Designing a minibinder against an archaeal HTH dtxR-type domain-containing protein

Target sequence: MASMDALSESAEMMIKNINELAADEKRVRTSDLATKTDLKPATVTEMIQRLGDLGLVDYEAYHGVHLTKQGQHVADVIEHRFNILERFLTEILGVEGNEAAEVACRMEHVLTRDVEHKLTTFLGIDPKKESELFCHKINIEEDNEPRYLPLSNFNEGKMGTVKLIFEDNELSKILDGQGVKPGNKLMLKKREGNIFNVETEEGNFSLDRDSASKIIIQN

Starting binder: PSNEELLRIARRLLRMARRIDDLDAKGRIGLAVSEILSKVLRSDDIREVADEIVQVMVRLHDEARRGGFRDMVRTVKRLYDRFMRRLSQ

This is the structural model for those sequences.
């Protein structure tokens, strides 16, 4: 089953355009899609055939293109994403309507489910309606799983990868020489009050809590 | 350090985000800053949302660094420092 995360941006845009040109149950001509998208008719036909292979459209020569039930669901999700992004941009960021629509159009294809859910909640949009639009999401595994922790909150005896250091160049240089730099593995051997005993490829050493709090570990 | 200081820095970041020309970066950064603002404003105990705020600050830092927004990166680091000090009280 294809998920929203598996579709290319161009595929999502074609689905959006079919939905916008469709009236109720009317099929959309490929010539009208070519005009709307400013694409060559052959390109439109190839895209429609690919969408048909994914089960998102029904294409019949001389009868045009129609979204399947699954294709309509994809279109509805994209429209929902556009609406919440446009509203956020105008109401929260103060972006003018034309710019907000342009930005929302570009962002709707990269919005993750976690960010979309949090944005919808922030704007006070009906959770029931939101749930209906997300019913096709295949993996709900880890909407707010923490992936990053400061070393000061990391688990004793666990290995992690350094993500970044929230500090200036001077501390970063010292830590780099001790093997604490982005991409390197690090183990918190033991925490004793404000002292953090750490092991890297360069050896063992100790950090105070202030330094440990600035080192972000990917779990 | 109080929640008001955290909110002041986050609002500064939001104002900086409005001036970004790259529309994709403006949107992603603006969303991240707004999430921080929301969590700080809606939480009586900031420790309860600390892990989530750290996730957002890492994402915000990455987006600001990728865009070359040096003043914003510096401001995110300041926000993080004040946030961690607030947690240790």
């Amino acid at each position: 089953m294809a998920s929203m995360d598996a579709l290319s941006e161009s595929a999502e845009m074609m689905i959006k355009n079919i939905n916008e040109l469709a009236a109720d149950e009317k099929r959309v001509r490929t010539s009208d899609l070519a005009t709307k998208t400013d694409l060559k008719p052959a390109t439109v036909t190839e895209m429609i055939q690919r969408l048909g292979d994914l089960g998102l459209v029904d294409y019949e020569a001389y009868h045009g293109v129609h979204l399947t039930k699954q294709g309509q669901h994809v279109a509805d999700v994209i429209e929902h994403r556009f609406n919440i992004l446009e509203r956020f941009l105008t109401e929260i960021l103060g972006v003018e309507g034309n710019e907000a629509a342009e930005v929302a159009c570009r962002m709707e294809h990269v919005l993750t489910r976690d960010v979309e859910h949090k944005l919808t909640t922030f704007l006070g949009i009906d959770p029931k309606k939101e749930s209906e639009l997300f019913c096709h999401k295949i993996n709900i595994e880890e909407d707010n799983e923490p992936r990053y922790l400061p070393l000061s909150n990391f688990n004793e005896g666990k290995m992690g990868t350094v993500k970044l250091i929230f500090e200036d160049n001077e501390l970063s240089k010292i830590l780099d020489g001790q093997g604490v730099k982005p991409g390197n593995k690090l183990m918190l051997k033991k925490r004793e009050g404000n002292i953090f005993n750490v092991e890297t490829e360069e050896g063992n050493f100790s950090l105070d809590r202030d330094s440990a709090s600035k080192i972000i570990i990917q779990n | 350090p109080s929640n008001e200081e955290l909110l002041r820095i986050a609002r500064r970041l939001l104002r900086m985000a409005r001036r970004i020309d790259d529309l994709d970066a403006k949107g992603r950064i603006g969303l991240a800053v707004s999430e921080i603002l929301s969590k700080v404003l809606r939480s009586d105990d900031i420790r309860e949302v600390a892990d989530e705020i750290v996730q957002v600050m890492v994402r915000l830092h990455d987006e600001a660094r990728r865009g070359g927004f040096r003043d914003m990166v510096r401001t995110v680091k300041r926000l993080y420092d004040r946030f961690m000090r607030r947690l240790s009280q």

Every structure and binding outcome here is computed, and none has been measured.

Trial 1. The binder receives L14V and L23Y. L14, in helix 1, grazes target L93, while L23, in helix 2, rests against target E99 and V103. With both mutations applied, predicted binding stays flat. The binder shifts, neither new residue holds a steady contact, and binder Y80 no longer packs against target S213. The original contacts at 14 and 23 seem dispensable. The starting design remains the current lead.

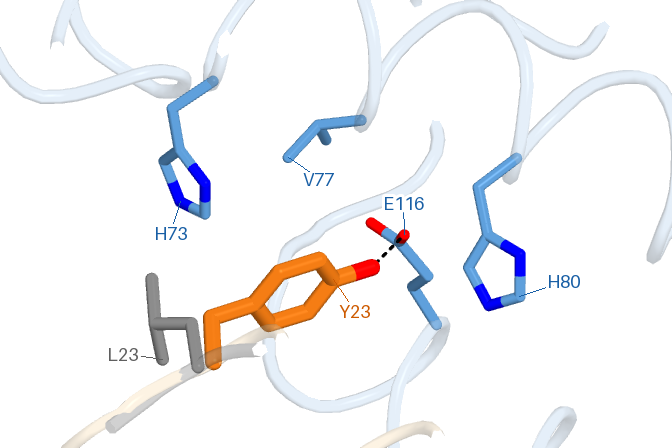
L23Y near target H73, V77, H80 and E116, with the old binder laid onto the new pose, the old side chain gray, the new one orange and target residues blue. Dashes in these pictures mark polar contacts in a single prediction; only those that persist from model to model count as bonds in the text.

Trial 2. The mutations are S34H, E52L and K77I. S34 lies against target F88, and E52, in helix 3, brushes target N144. K77, in helix 4, packs on target F166 and hydrogen-bonds to the backbone of target E167. This form is predicted to perform far worse than the current lead, and is dropped. It has no reliable placement on the target. Isoleucine cannot make lysine's side-chain hydrogen bond, but either of the other mutations could be responsible.

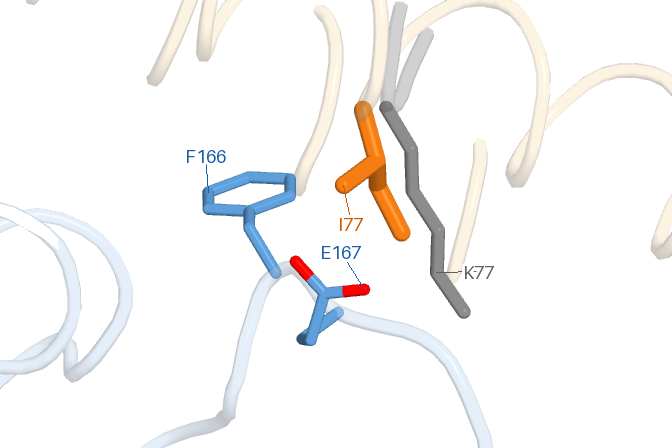
K77I beside target F166 and E167, with the variant laid onto the earlier design's pose.

Trial 3. L23M, V54K and K77E come together. L23 meets target E99 and V103, V54 lightly touches target Y148, P150 and I216, and K77 sits at target F166 and E167. With these in place, modelled binding is far weaker, so the current lead stays. No dependable pose emerges. Plausibly, lysine at 54 puts a charge beside a hydrophobic patch, or glutamate at 77 is repelled by target E167 and D168.

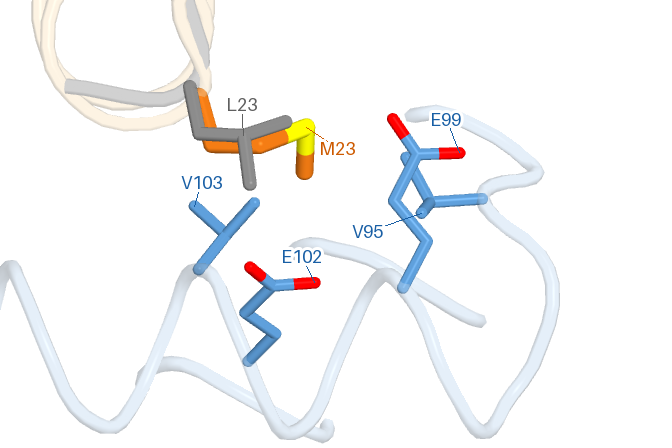
L23M near target V95, E99, E102 and V103, with the variant laid onto the earlier design's pose.

Trial 4. Helix 2 receives L31F and S38A. L31 packs against target F88 and L119, and S38 against target F122. With the pair applied, binding is predicted to be enhanced, and this design becomes the current lead. The binder shifts: F31 lies against target I84, R87, T120 and L123, A38 meets target H80, and binder Y80 gives up its packing on target S213. A broad aromatic ring and a small, helix-favoring alanine may seat helix 2 better, though their contributions cannot be separated.

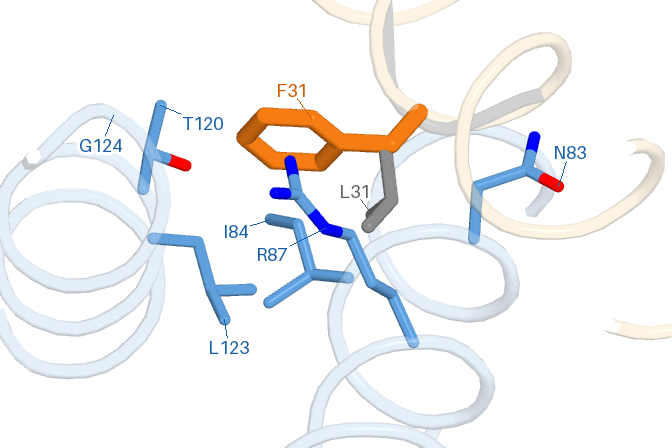
L31F among target I84, R87, T120 and L123, with the old binder laid onto the new pose.

Trial 5. G30E changes a helix 2 glycine that only skims target N83. In silico it looks like a downgrade, and it is not kept. The complex cannot be placed with confidence. Glycine probably leaves room for a close approach, whereas glutamate adds bulk and a negative charge near target E86.

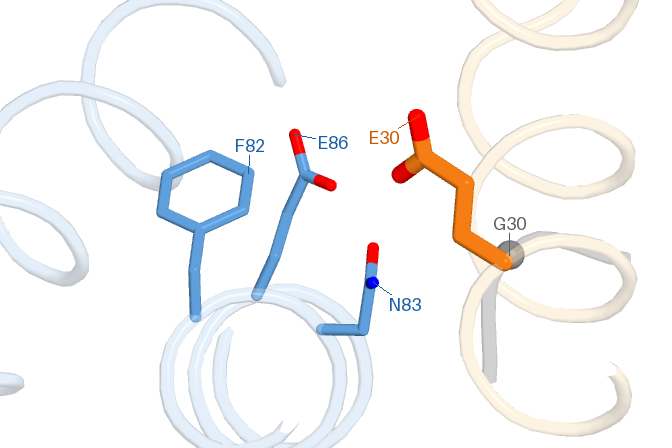
G30E near target F82, N83 and E86, with the variant laid onto the earlier design's pose.

Trial 6. The mutations are K26E, F31L and M84G. K26 grazes target E86, F31 packs against target I84, R87, T120 and L123, and M84, in helix 4, brushes target P150 and S213. If these are applied, binding is expected to go down, so the current lead stays. The binder sits differently, and none of the new residues keeps a steady contact. Losing the ring at 31 may matter, but so may the charge reversal at 26 or a helix-loosening glycine at 84.

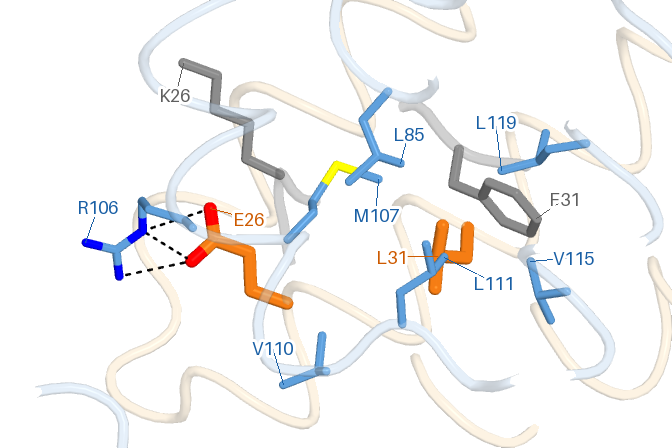
F31L and K26E, with target L85, R106, M107, V110, L111, V115 and L119.

Trial 7. V58I, R74N and Y80F are made together. V58 nestles among target Y148, K163, L164 and I216, and R74 forms a salt bridge with target D168. Y80 packs on target F166 and I216 and hydrogen-bonds to the backbone of target S213. This form is predicted to perform far worse than the current lead, and is discarded. No trustworthy pose is found. Possible causes are crowding at 58, the missing charge at 74 and the missing hydroxyl at 80.

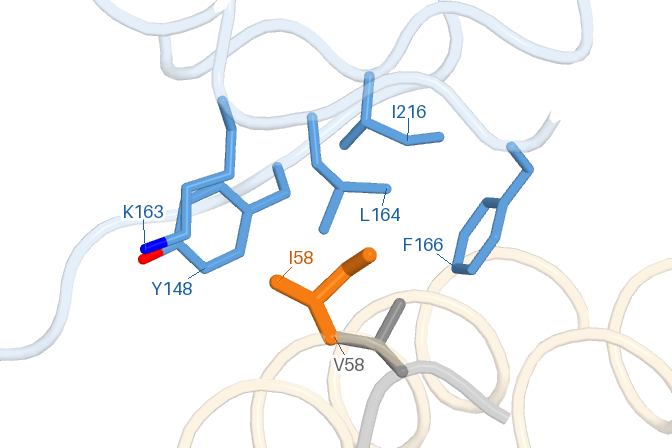
V58I among target Y148, K163, L164, F166 and I216.

Trial 8. K77N shortens a side chain that lies along the target loop of F166, E167 and D168 and hydrogen-bonds to the E167 backbone. With it in place, predicted binding is stronger, and this design becomes the current lead. N77 keeps only the F166 contact. Elsewhere, binder M57 gains packing on target F166, and binder E4 and R8 form salt bridges with target K69 and E25, respectively. A compact, neutral, polar residue may let the binder settle better, and lysine's hydrogen bond appears unnecessary.

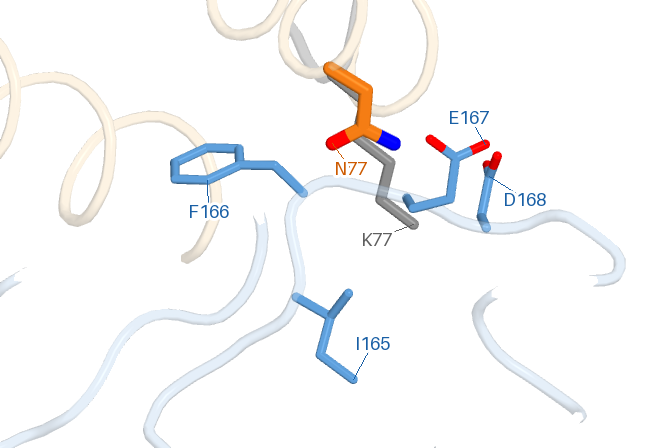
K77N beside target I165, F166, E167 and D168.

Trial 9. The mutations are E4A, V73S and Y80F. E4 pairs with target K69, and V73 skims target D168. Y80 lies against target F166, S213 and I216, with its hydrogen bond to the S213 backbone. With these applied, modelled binding is greatly reduced, and the current lead stays. In the changed pose, A4 and S73 have no steady partners, while F80 touches target F166 and K214. Phenylalanine retains the ring but cannot make the hydrogen bond, a likely cost, though the lost salt bridge could also count.

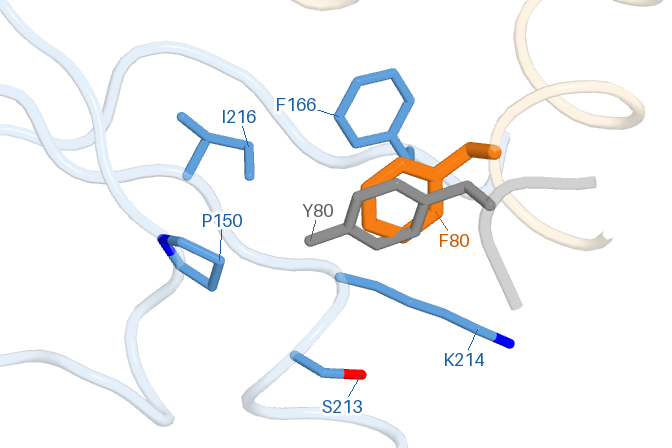
Y80F with target P150, F166, S213, K214 and I216.

Trial 10. M57F replaces a helix 3 methionine that rests on target F166. In silico it looks like a wash, and the current lead is retained. F57 also packs on target F166, with the binder in a different pose. An aromatic ring seems to offer nothing here beyond what flexible methionine supplies.

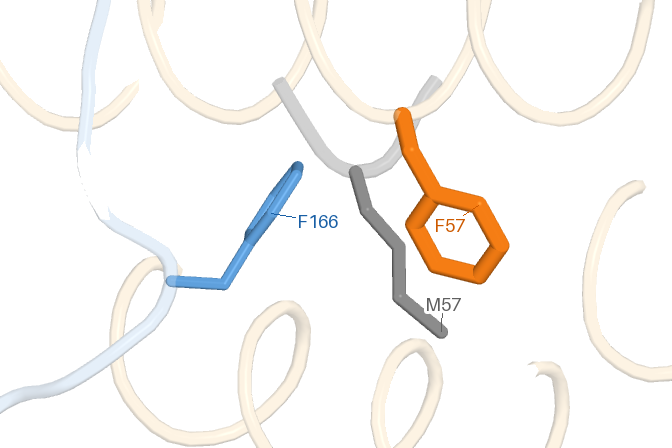
M57F beside target F166.

Trial 11. M84Q alters a residue in light contact with target P150 and S213. If it is applied, binding is expected to stay flat, so it is not carried forward. The pose changes, and Q84 packs against target S213. This position apparently accepts a polar side chain of similar length.

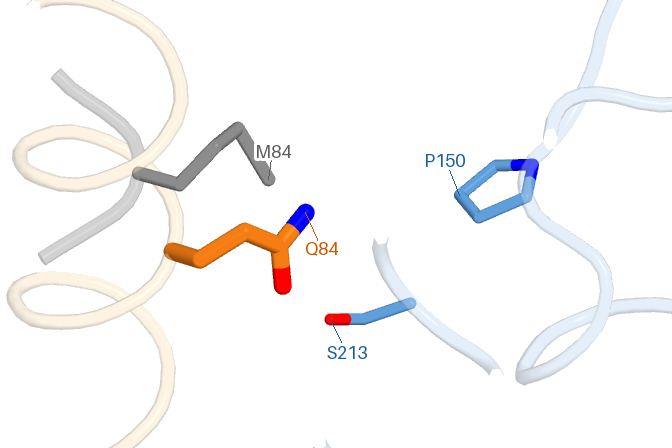
M84Q near target P150 and S213.

Trial 12. E4N is paired with Y80L. E4 makes the salt bridge to target K69, while Y80 packs on target F166, S213 and I216 and bonds to the S213 backbone. This form is predicted to perform far worse than the current lead, and is dropped. It has no reliable pose. Leucine lacks both ring and hydroxyl, which may explain the loss, but as in trial 9 the charge at position 4 disappears too.

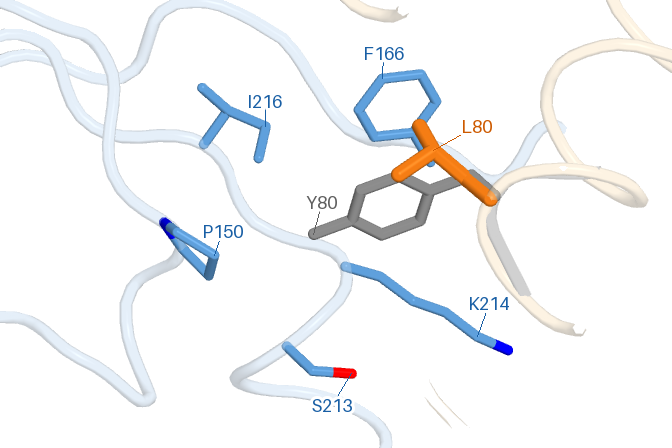
Y80L with target P150, F166, S213, K214 and I216, the variant laid onto the earlier design's pose.

Trial 13. The mutations are R42H and R74L. R42, in helix 2, forms a salt bridge with target E116, and R74 now only brushes target D168. With both in place, computed binding is about the same, and the current lead stays. The binder sits differently, H42 has no steady partner, and L74 still brushes target D168. Neither arginine seems essential, perhaps because exposed salt bridges add little in competition with water.

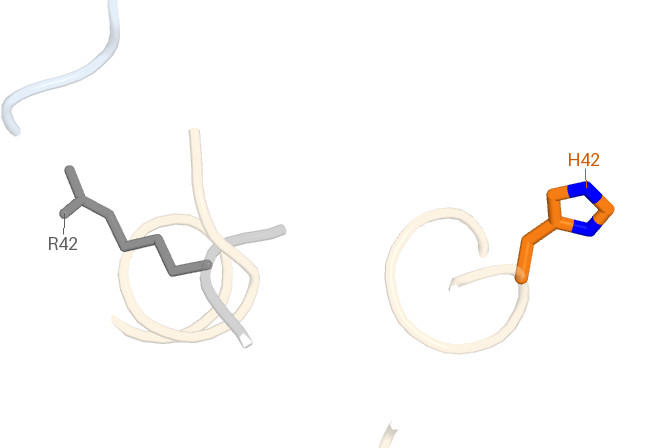
R42H, with the old binder laid onto the new pose and no target residue close enough to draw.

Trial 14. L14V comes with V58M. L14 now lies against target E79, and V58 sits among target Y148, K163, L164, F166 and I216. With these applied, predicted binding is sharply reduced, and neither is kept. No credible placement emerges. L14V was tolerated in trial 1, although in another pose, so suspicion falls on methionine overfilling the space that valine occupies.

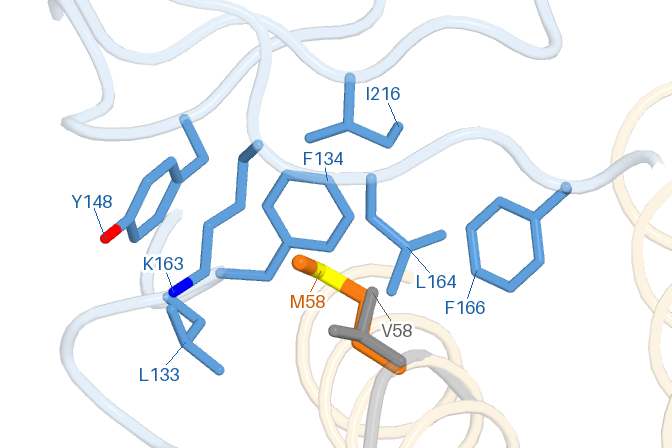
V58M among target Y148, K163, L164, F166 and I216.

Trial 15. The binder receives E4L, E35Q and Y80P. E4 pairs with target K69, E35 grazes target H80, and Y80 holds its packing and hydrogen bond around target F166, S213 and I216. In silico this looks like a major downgrade, so the current lead stays. The pose is undetermined. Proline removes the tyrosine's interactions and probably distorts helix 4, though it is not tested alone.

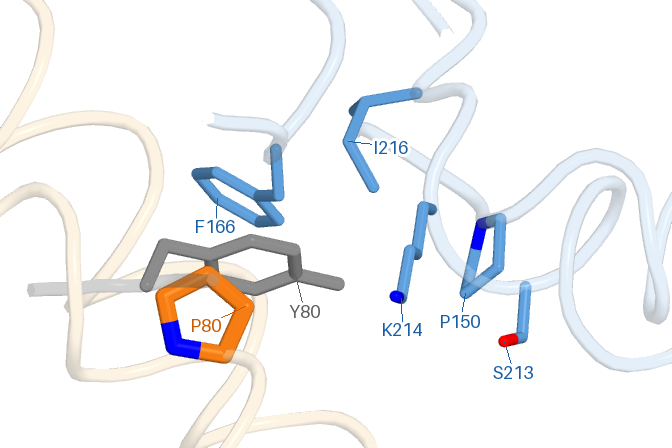
Y80P with target P150, F166, S213, K214 and I216.

Trial 16. The mutations are R18K and Y80M. R18, in helix 1, forms a salt bridge with target E79, and Y80 occupies its site at target F166, S213 and I216. If both are applied, binding is expected to fall steeply, and the variant is discarded. It cannot be positioned with confidence. Lysine preserves the charge at 18, so losing the tyrosine's ring and hydrogen bond is the likelier cause.

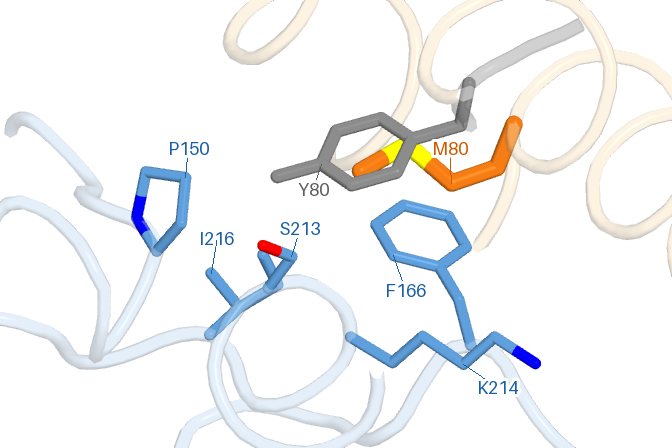
Y80M with target P150, F166, S213, K214 and I216.

Trial 17. A32L and K39L in helix 2 accompany R59Y in helix 3. None of the original residues touches the target steadily. This form is predicted to perform better than the current lead, and replaces it. Y59 packs against target Y148, both leucines remain without steady target contacts, and the salt bridge from binder R8 to target E25 is lost. The new aromatic contact is the visible explanation, but the leucines could help by stabilizing the binder itself.

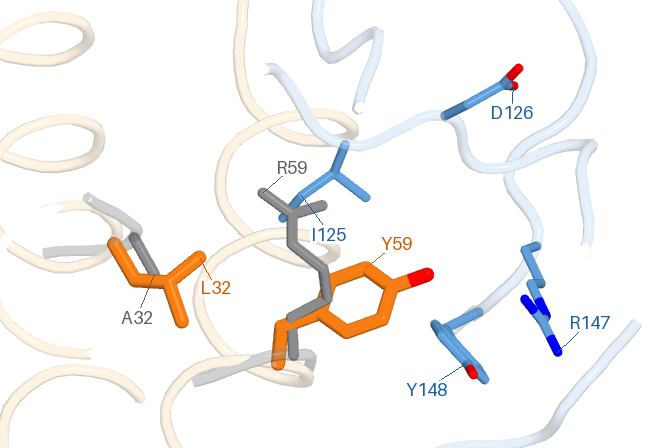
R59Y and A32L, with target I125, D126, R147 and Y148.

Trial 18. R42Q is combined with M57F. R42 now has no steady target partner, and M57 rests on target F166. With these in place, modelled binding is far weaker, and the current lead stays. The pose changes, with Q42 still unpartnered and F57 still on target F166. The contacts do not explain the drop. M57F alone was neutral in trial 10, a reminder that tolerance in one design need not carry over to another.

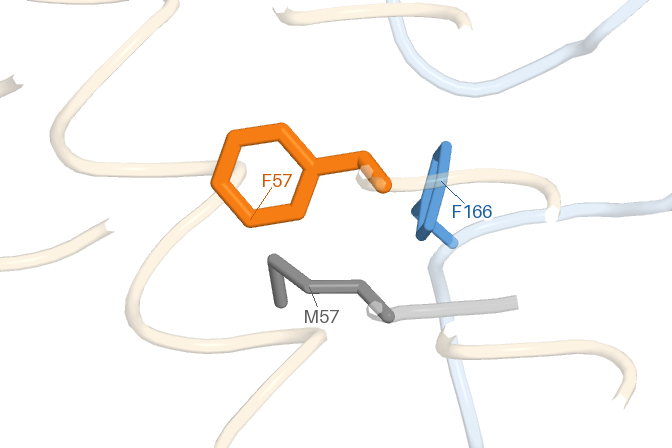
M57F next to target F166.

The best design is that of trial 17, carrying L31F, A32L, S38A, K39L, R59Y and K77N. It is predicted to bind far better than the starting binder, and its interface is modelled with confidence.

Final binder: PSNEELLRIARRLLRMARRIDDLDAKGRIGFLVSEILALVLRSDDIREVADEIVQVMVYLHDEARRGGFRDMVRTVNRLYDRFMRRLSQ

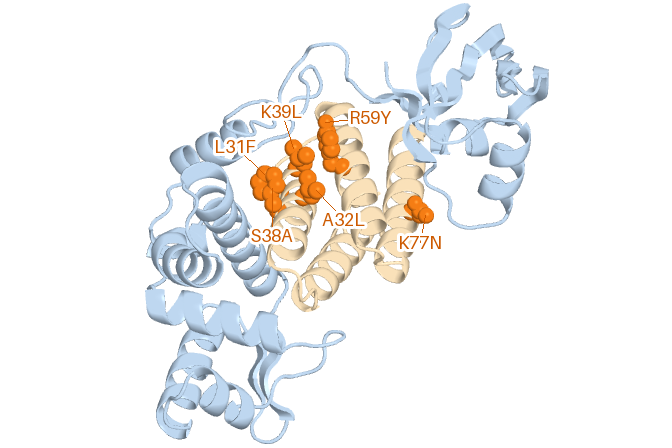
The whole final complex, with the target pale blue, the binder pale orange and side chains that differ from the start as orange spheres.

The predictions favor a binder whose helices 3 and 4 cover the largely hydrophobic target surface of Y148, L164, F166 and I216. Binder V58 fits into this patch, Y59 lies against target Y148, and M57, H61, V76 and N77 surround target F166. Binder Y80 combines ring packing with a hydrogen bond to the backbone of target S213. At the rim, binder Q55 bonds to the backbone of target Y148, and binder D62 and R85 pair with target K163 and D210, respectively, though these are untested by mutation.

On the target's helices, the predictions favor aromatic binder F31 against target R87, and small residues at binder 30 and 38, the latter facing target H80. Binder R11 and R18 supply positive charges for target D76 and E79, respectively.

The models argue against glutamate at binder 30 and prefer asparagine to lysine at 77. They also discourage replacing binder Y80 or enlarging V58: every such variant is predicted to bind far worse, although each carries other mutations as well.